Minibinder variants against a diphthamide synthase domain-containing protein

A helical phenylalanine stood out at the binding site, where an arginine, a methionine and a tyrosine of the starting binder all rested against it. It belonged to the target, a diphthamide synthase domain-containing protein from Bacteroidota. All structures and outcomes described here were predicted by modelling, and none was checked by experiment.

Target sequence: MKKAVVLWTGGKDSALAYFELKDKYNIEKFVTFVPKIDKDFVAHPVELMKAQSSSIGIHHEFVKIGEPFKEGYIDAMAQLQKEGIEVVITGDISTINDQPNFIEECCKGLLEIDMPLWEYDRRALLDKFIEHNFEILISLSYKKDFEHHITGRKLNAELVEELKVLQDKTGIDPCGENGEYHTNVLDAPYFNNKINLGFSVEEKEQYHSIKIEKIESEVK

Starting 64-residue minibinder: MSEEERKKIVEELMKMSPEELRDELTEFYGDKGMQLYGRYSDPEKKEVNLTPDFLERLFFGRRR

Predicted complex (target, then binder):
């Protein structure tokens, strides 16, 4: 089997991409690209991502990307190639702003890319999370996209139905691919431990987000 | 959100330094924000600068 990495975001899409491809490749590690400036991601805290990879039992590398970012990404792909990696896996679903996939461009001539969710039916993707018992927390949602915010809810069958209805009504991407909401995975079939979060919901001018207060793991 | 509110947000984004805009995009989109910044701040790629129209489409435009 070819050696691969998953570009891990902490959210549902990279988690499903790993689930779909974990038996197709020798997945050596998760990789998360971060800027060189010490600033955490609002929707995908690094500390939670570390808890995820620990709960899964996989090595997780945080790679600092220098500017210009495109060159930094290309350099990171070349370094992965030197390490014997052959495939980069992403949870990307569709183009953004009708542009080619950025990671695919950066991998050209260096690594293969596998995007198992690419252009897959959005509603069917949401059903997969339910079918496979993923536990997914909505960690950020934008006020412009939701009449009532969904931050702090779980992506369960009820919320999946609400997202489908909202897509019909307003045209949002029900998988949040355009940034309507962000997620963090707390459990999946391949987690050895599930994550229990203590959090509160904060309101900002344009969105609601969780504020993590405690991260615990629990043996399943 | 009103058209005036959207234009005000875009106007504030346009006042940012490149570094401030990088941080804002990464805050909104995480790794995707880094990718977006990398694509449109690439000095060799002059197709699209971070213009008011582009930023409005990015944050408020029709999804694909």
């Amino acid at each position: 089997m070819k050696k691969a990495v998953v570009l891990w975001t902490g959210g549902k899409d990279s988690a499903l991409a790993y689930f779909e491809l974990k038996d197709k490749y020798n997945i050596e590690k998760f990789v998360t690209f971060v800027p060189k400036i010490d600033k955490d991601f609002v929707a995908h805290p690094v500390e939670l991502m570390k808890a995820q990879s620990s709960s899964i039992g996989i090595h997780h590398e945080f790679v600092k990307i220098g500017e210009p970012f495109k060159e930094g990404y290309i350099d990171a792909m070349a370094q992965l190639q030197k390490e014997g990696i052959e495939v980069v896996i992403t949870g990307d679903i569709s183009t953004i702003n009708d542009q080619p996939n950025f990671i695919e461009e950066c991998c050209k001539g260096l690594l293969e890319i596998d995007m198992p969710l690419w252009e897959y039916d959005r509603r069917a993707l949401l059903d997969k999370f339910i079918e496979h018992n993923f536990e997914i927390l909505i960690s950020l949602s934008y006020k412009k996209d939701f009449e009532h915010h969904i931050t702090g809810r779980k992506l369960n069958a009820e919320l999946v139905e609400e997202l489908k209805v909202l897509q019909d009504k307003t045209g949002i991407d029900p998988c949040g691919e355009n940034g309507e909401y962000h997620t963090n995975v707390l459990d999946a079939p391949y987690f050895n431990n599930k994550i229990n979060l203590g959090f509160s919901v904060e309101e900002k001018e344009q969105y609601h987000s969780i504020k993590i207060e405690k991260i615990e793991s629990e043996v399943k | 959100m009103s058209e005036e509110e959207r234009k005000k947000i875009v106007e504030e984004l346009m006042k940012m330094s490149p570094e401030e805009l990088r941080d804002e995009l990464t805050e909104f989109y995480g790794d995707k924000g880094m990718q977006l910044y990398g694509r449109y701040s690439d000095p060799e790629k002059k197709e699209v600068n971070l213009t008011p129209d582009f930023l409005e489409r990015l944050f408020f435009g029709r999804r694909r």

That phenylalanine, target F69, formed a hydrophobic patch with target F41 and Y73, occupied by M34 of binder helix 3. Helix 2 ran past target K39, Y142 and Y207, and helix 4 reached target K144. Each round made one binder mutation in the parent sequence, meaning the best design up to that point.

Round 1 made Q35L in helix 3, a predicted loss, and it was dropped. The glutamine had lain against target Y73, F102 and I103. Leucine might seem suited to such nonpolar neighbours, but the variant could not be placed reliably on the target. Its shorter, branched shape may have fitted poorly, although there were no dependable contacts to confirm this.

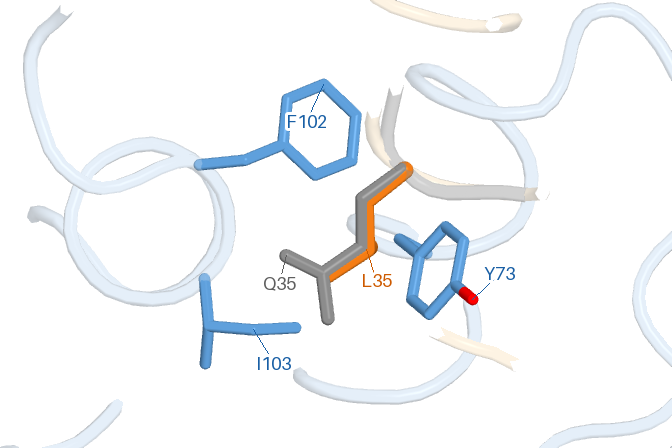
Q35L is shown with target Y73, F102 and I103, with the old side chain in gray, the new one in orange and target residues in blue. Dashes in these pictures mark polar contacts in a single prediction; the text goes by what most predictions agree on, which may be fewer bonds.

In round 2, K32G in helix 3 left computed binding about level, so lysine stayed. It had formed a salt bridge with target D92 and leaned on target I96, whereas glycine made no lasting contact. The contacts did not explain why removing the side chain cost so little.

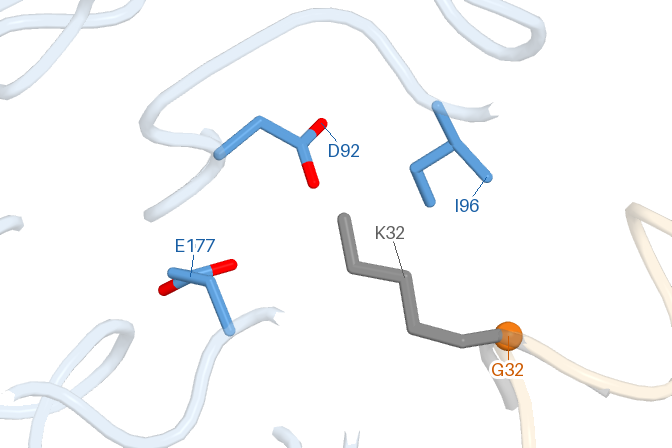
K32G is shown with target D92, I96 and E177.

Round 3, R39K in helix 3, made no appreciable difference to predicted binding and was not kept. Like arginine, lysine lay along target Q99 and F102, hydrogen-bonded to the backbone of target P100 and paired with target E105. Either long, positive side chain apparently served. Elsewhere, binder D23 lost contact with target K39.

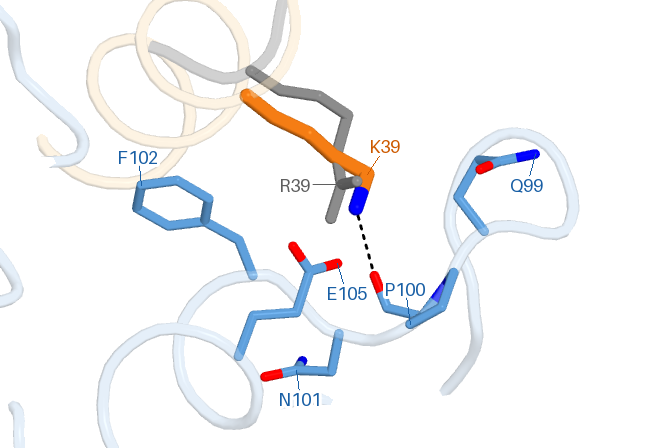
R39K is shown with target Q99, P100, F102 and E105.

F28H in helix 2, tried in round 4, was predicted to improve binding and entered the parent sequence. Phenylalanine had rested on target Y142, while histidine sat against target Y207 and preserved the backbone hydrogen bond to target H182. A smaller, more polar ring may have been a better match for this tyrosine-lined surface.

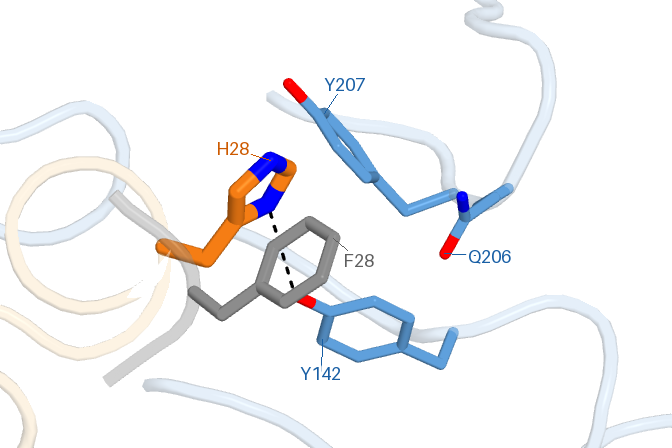
F28H is shown with target Y142, Q206 and Y207.

Computed binding went up in round 5 with L36I in helix 3, which was carried forward. Leucine had only grazed target I96, but isoleucine settled against it, perhaps because branching nearer the backbone put nonpolar bulk closer to that loop residue. The gain came even though binder M1 left target K144 and binder K32 lost its salt bridge to target D92.

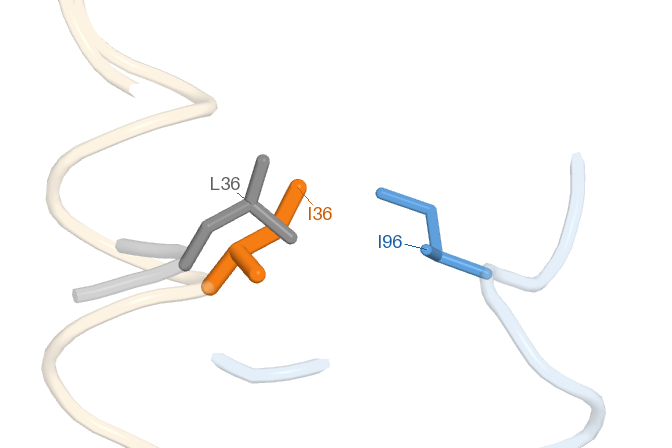
L36I is shown with target I96.

Round 6 made F54D in helix 4, a predicted gain that also joined the parent sequence. The phenylalanine had covered target I96 and N97, and aspartate instead hydrogen-bonded to N97. That amide plausibly preferred a polar partner to an aromatic ring. Other shifts may have contributed: binder L58 met target N97, binder D31 met target T9, and binder K32 paired with target D92 again.

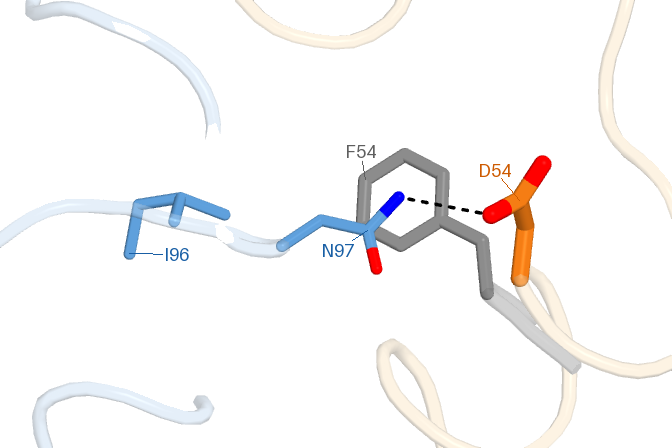
F54D is shown with target I96 and N97.

In round 7, Q35M in helix 3 was expected neither to help nor to hurt, and glutamine remained. Methionine touched the same target residues, Y73, F102 and I103. Taken with Q35L, this suggested that reach and flexibility mattered more here than polarity, since glutamine and methionine both extend further than leucine and lack its early branch.

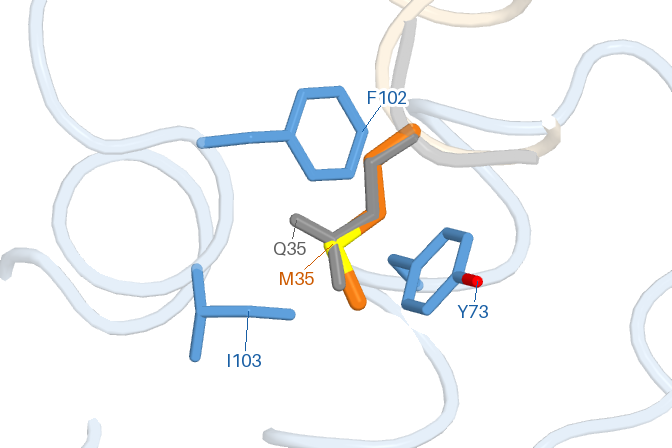
Q35M is shown with target Y73, F102 and I103.

Predicted binding held steady with F60Q in helix 4, and round 8 left the parent sequence unchanged. The phenylalanine had pressed against target K144, which glutamine merely brushed. That contact between ring and lysine probably contributed little.

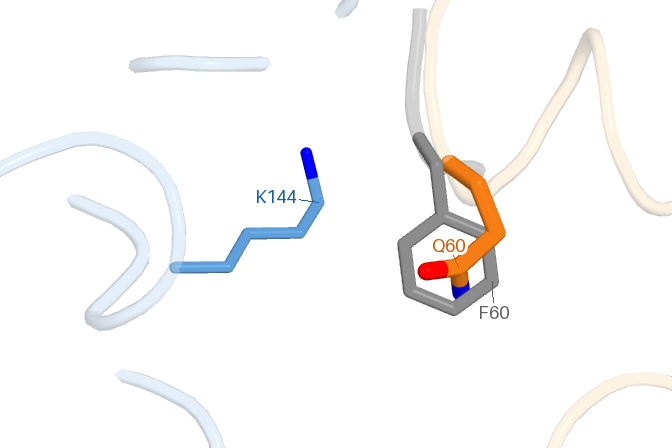
F60Q is shown with target K144.

Round 9, F59R in helix 4, was predicted to impair binding and was set aside. Arginine retained the backbone hydrogen bond to target K144 and added a hydrogen bond to target Q206. Binder H28 also reached target G179, and binder R63 bonded to the backbone of target T170. These additions did not account for the loss. Possibly the phenylalanine supported the binder's own fold, or a positive charge was unwelcome near target K144.

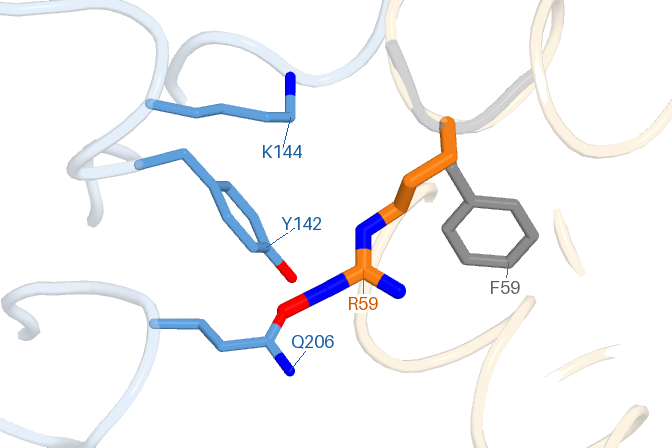
F59R is shown with target Y142, K144 and Q206.

D23E in helix 2 was predicted to be neutral in round 10 and was not adopted. Aspartate had lain against target K39 and formed a salt bridge with it, while the longer glutamate ended up near the similarly charged target D40. The exchange looked unfavorable, so the level result hinted that charges along this loop carried little weight, perhaps because water screened them.

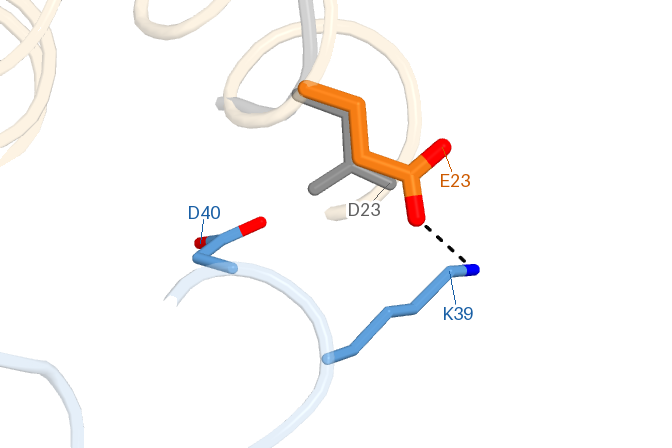
D23E is shown with target K39 and D40.

With R39V in helix 3, computed binding went down in round 11, and arginine was retained. Valine still touched target Q99 and F102, but it could offer neither the hydrogen bond to the backbone of target P100 nor the salt bridge to target E105. A new contact between binder Y40 and target Q99 did not compensate. Because lysine had kept both polar interactions at no evident cost, their removal was the likely cause.

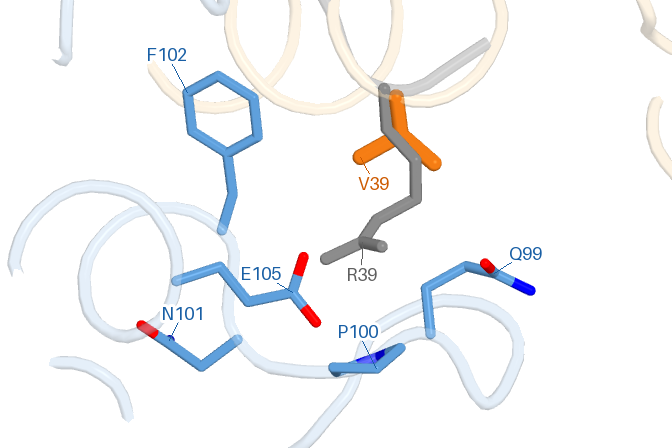
R39V is shown with target Q99, P100, F102 and E105.

Round 12 made T26I in helix 2, which was predicted to boost binding and became part of the parent sequence. Threonine had contacted target F41, and isoleucine lay against both F41 and target K39. Trading a hydroxyl for more hydrocarbon probably suited the aromatic ring and the nonpolar stem of the lysine. Meanwhile, the salt bridge to target K39 passed from binder D23 to binder E27, and binder D31 parted from target T9.

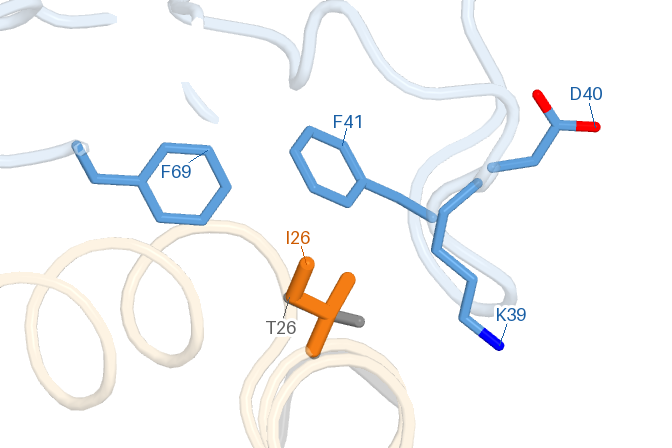
T26I is shown with target K39, D40, F41 and F69.

In round 13, R57K in helix 4 brought no clear predicted gain or loss, so arginine stayed. Its hydrogen bond to target N97 gave way to a glancing approach by lysine to target N97 and D98. The bond seemed dispensable, perhaps because binder D54 already gave that asparagine a partner.

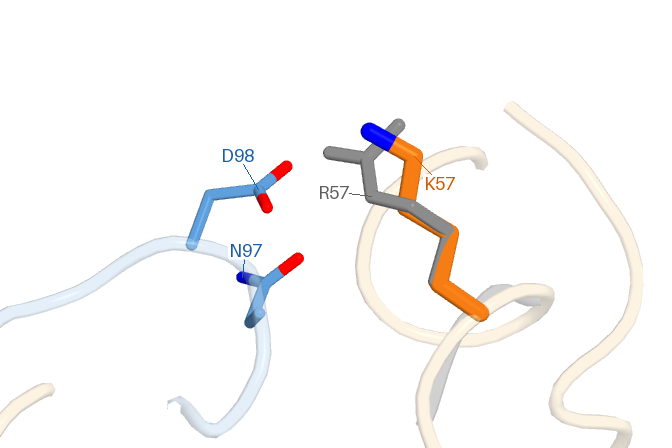
R57K is shown with target N97 and D98.

Round 14 tried E24K in helix 2, which left computed binding essentially unchanged and was not carried forward. Glutamate had no persistent target contact, and lysine only skimmed target Q206, consistent with a peripheral position that tolerated either charge. Its neighbours rearranged without net effect: target K39 left binder I26 and E27 to pair with binder D23, target F41 exchanged binder D31 for D23, and binder D31 returned to target T9.

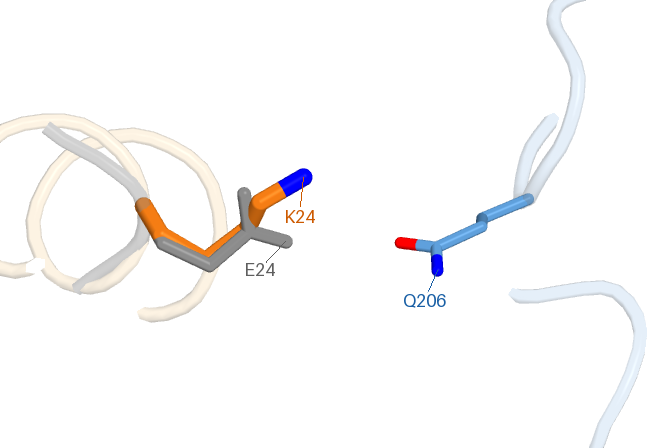
E24K is shown with target Q206.

M34Y in helix 3 was predicted to diminish binding in round 15 and was discarded. Methionine had nestled among target V34, P35, F41, I65, F69 and Y73, of which tyrosine retained only P35 and F69. Binder I26 and D31 also lost target F41, although D31 gained target T9 and binder E27 made a backbone hydrogen bond to target Y142. The rigid, bulky ring probably could not follow the contours of a pocket that flexible methionine filled.

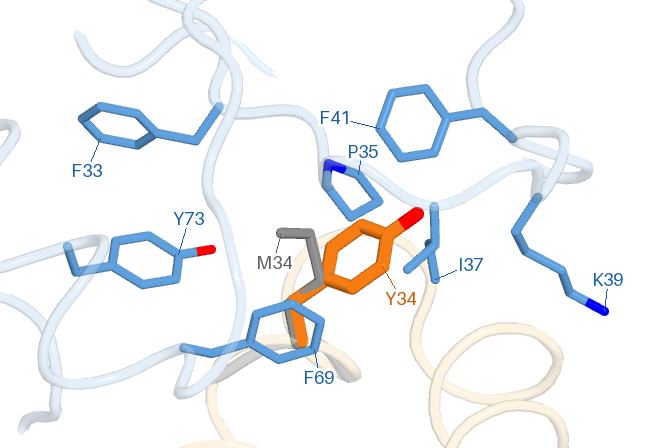
M34Y is shown with target residues including P35, F41, F69 and Y73.

The best design overall carried T26I/F28H/L36I/F54D. It showed a large predicted gain over the start, and its interface was modelled with confidence.

Final sequence: MSEEERKKIVEELMKMSPEELRDELIEHYGDKGMQIYGRYSDPEKKEVNLTPDDLERLFFGRRR

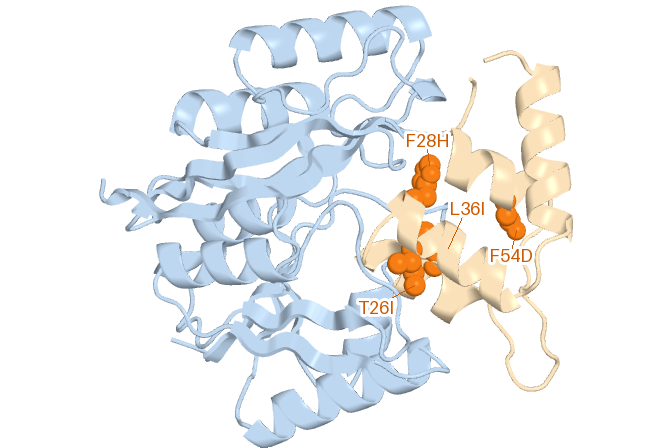
The whole final complex is shown with the target in pale blue, the binder in pale orange and side chains that differ from the start as orange spheres.

Taken together, the predictions favored a binder anchored through helix 3. They favored flexible, nonpolar methionine at binder position 34 for the pocket around target F41, F69 and Y73, and glutamine or methionine at 35 against target Y73, F102 and I103. Isoleucine was preferred at 36 beside target I96, and arginine or lysine at 39 to reach target P100 and E105. Around that core, the models favored isoleucine at binder position 26 against target K39 and F41, histidine at 28 near target Y142 and Y207, and aspartate at 54 as a hydrogen-bond partner for target N97.

Binder positions 23, 24, 32, 57 and 60 each tolerated the one substitution tried. The choices expected to hurt were tyrosine at 34, leucine at 35, short, uncharged valine at 39, and arginine in place of phenylalanine at 59, where added contacts still came with a predicted loss.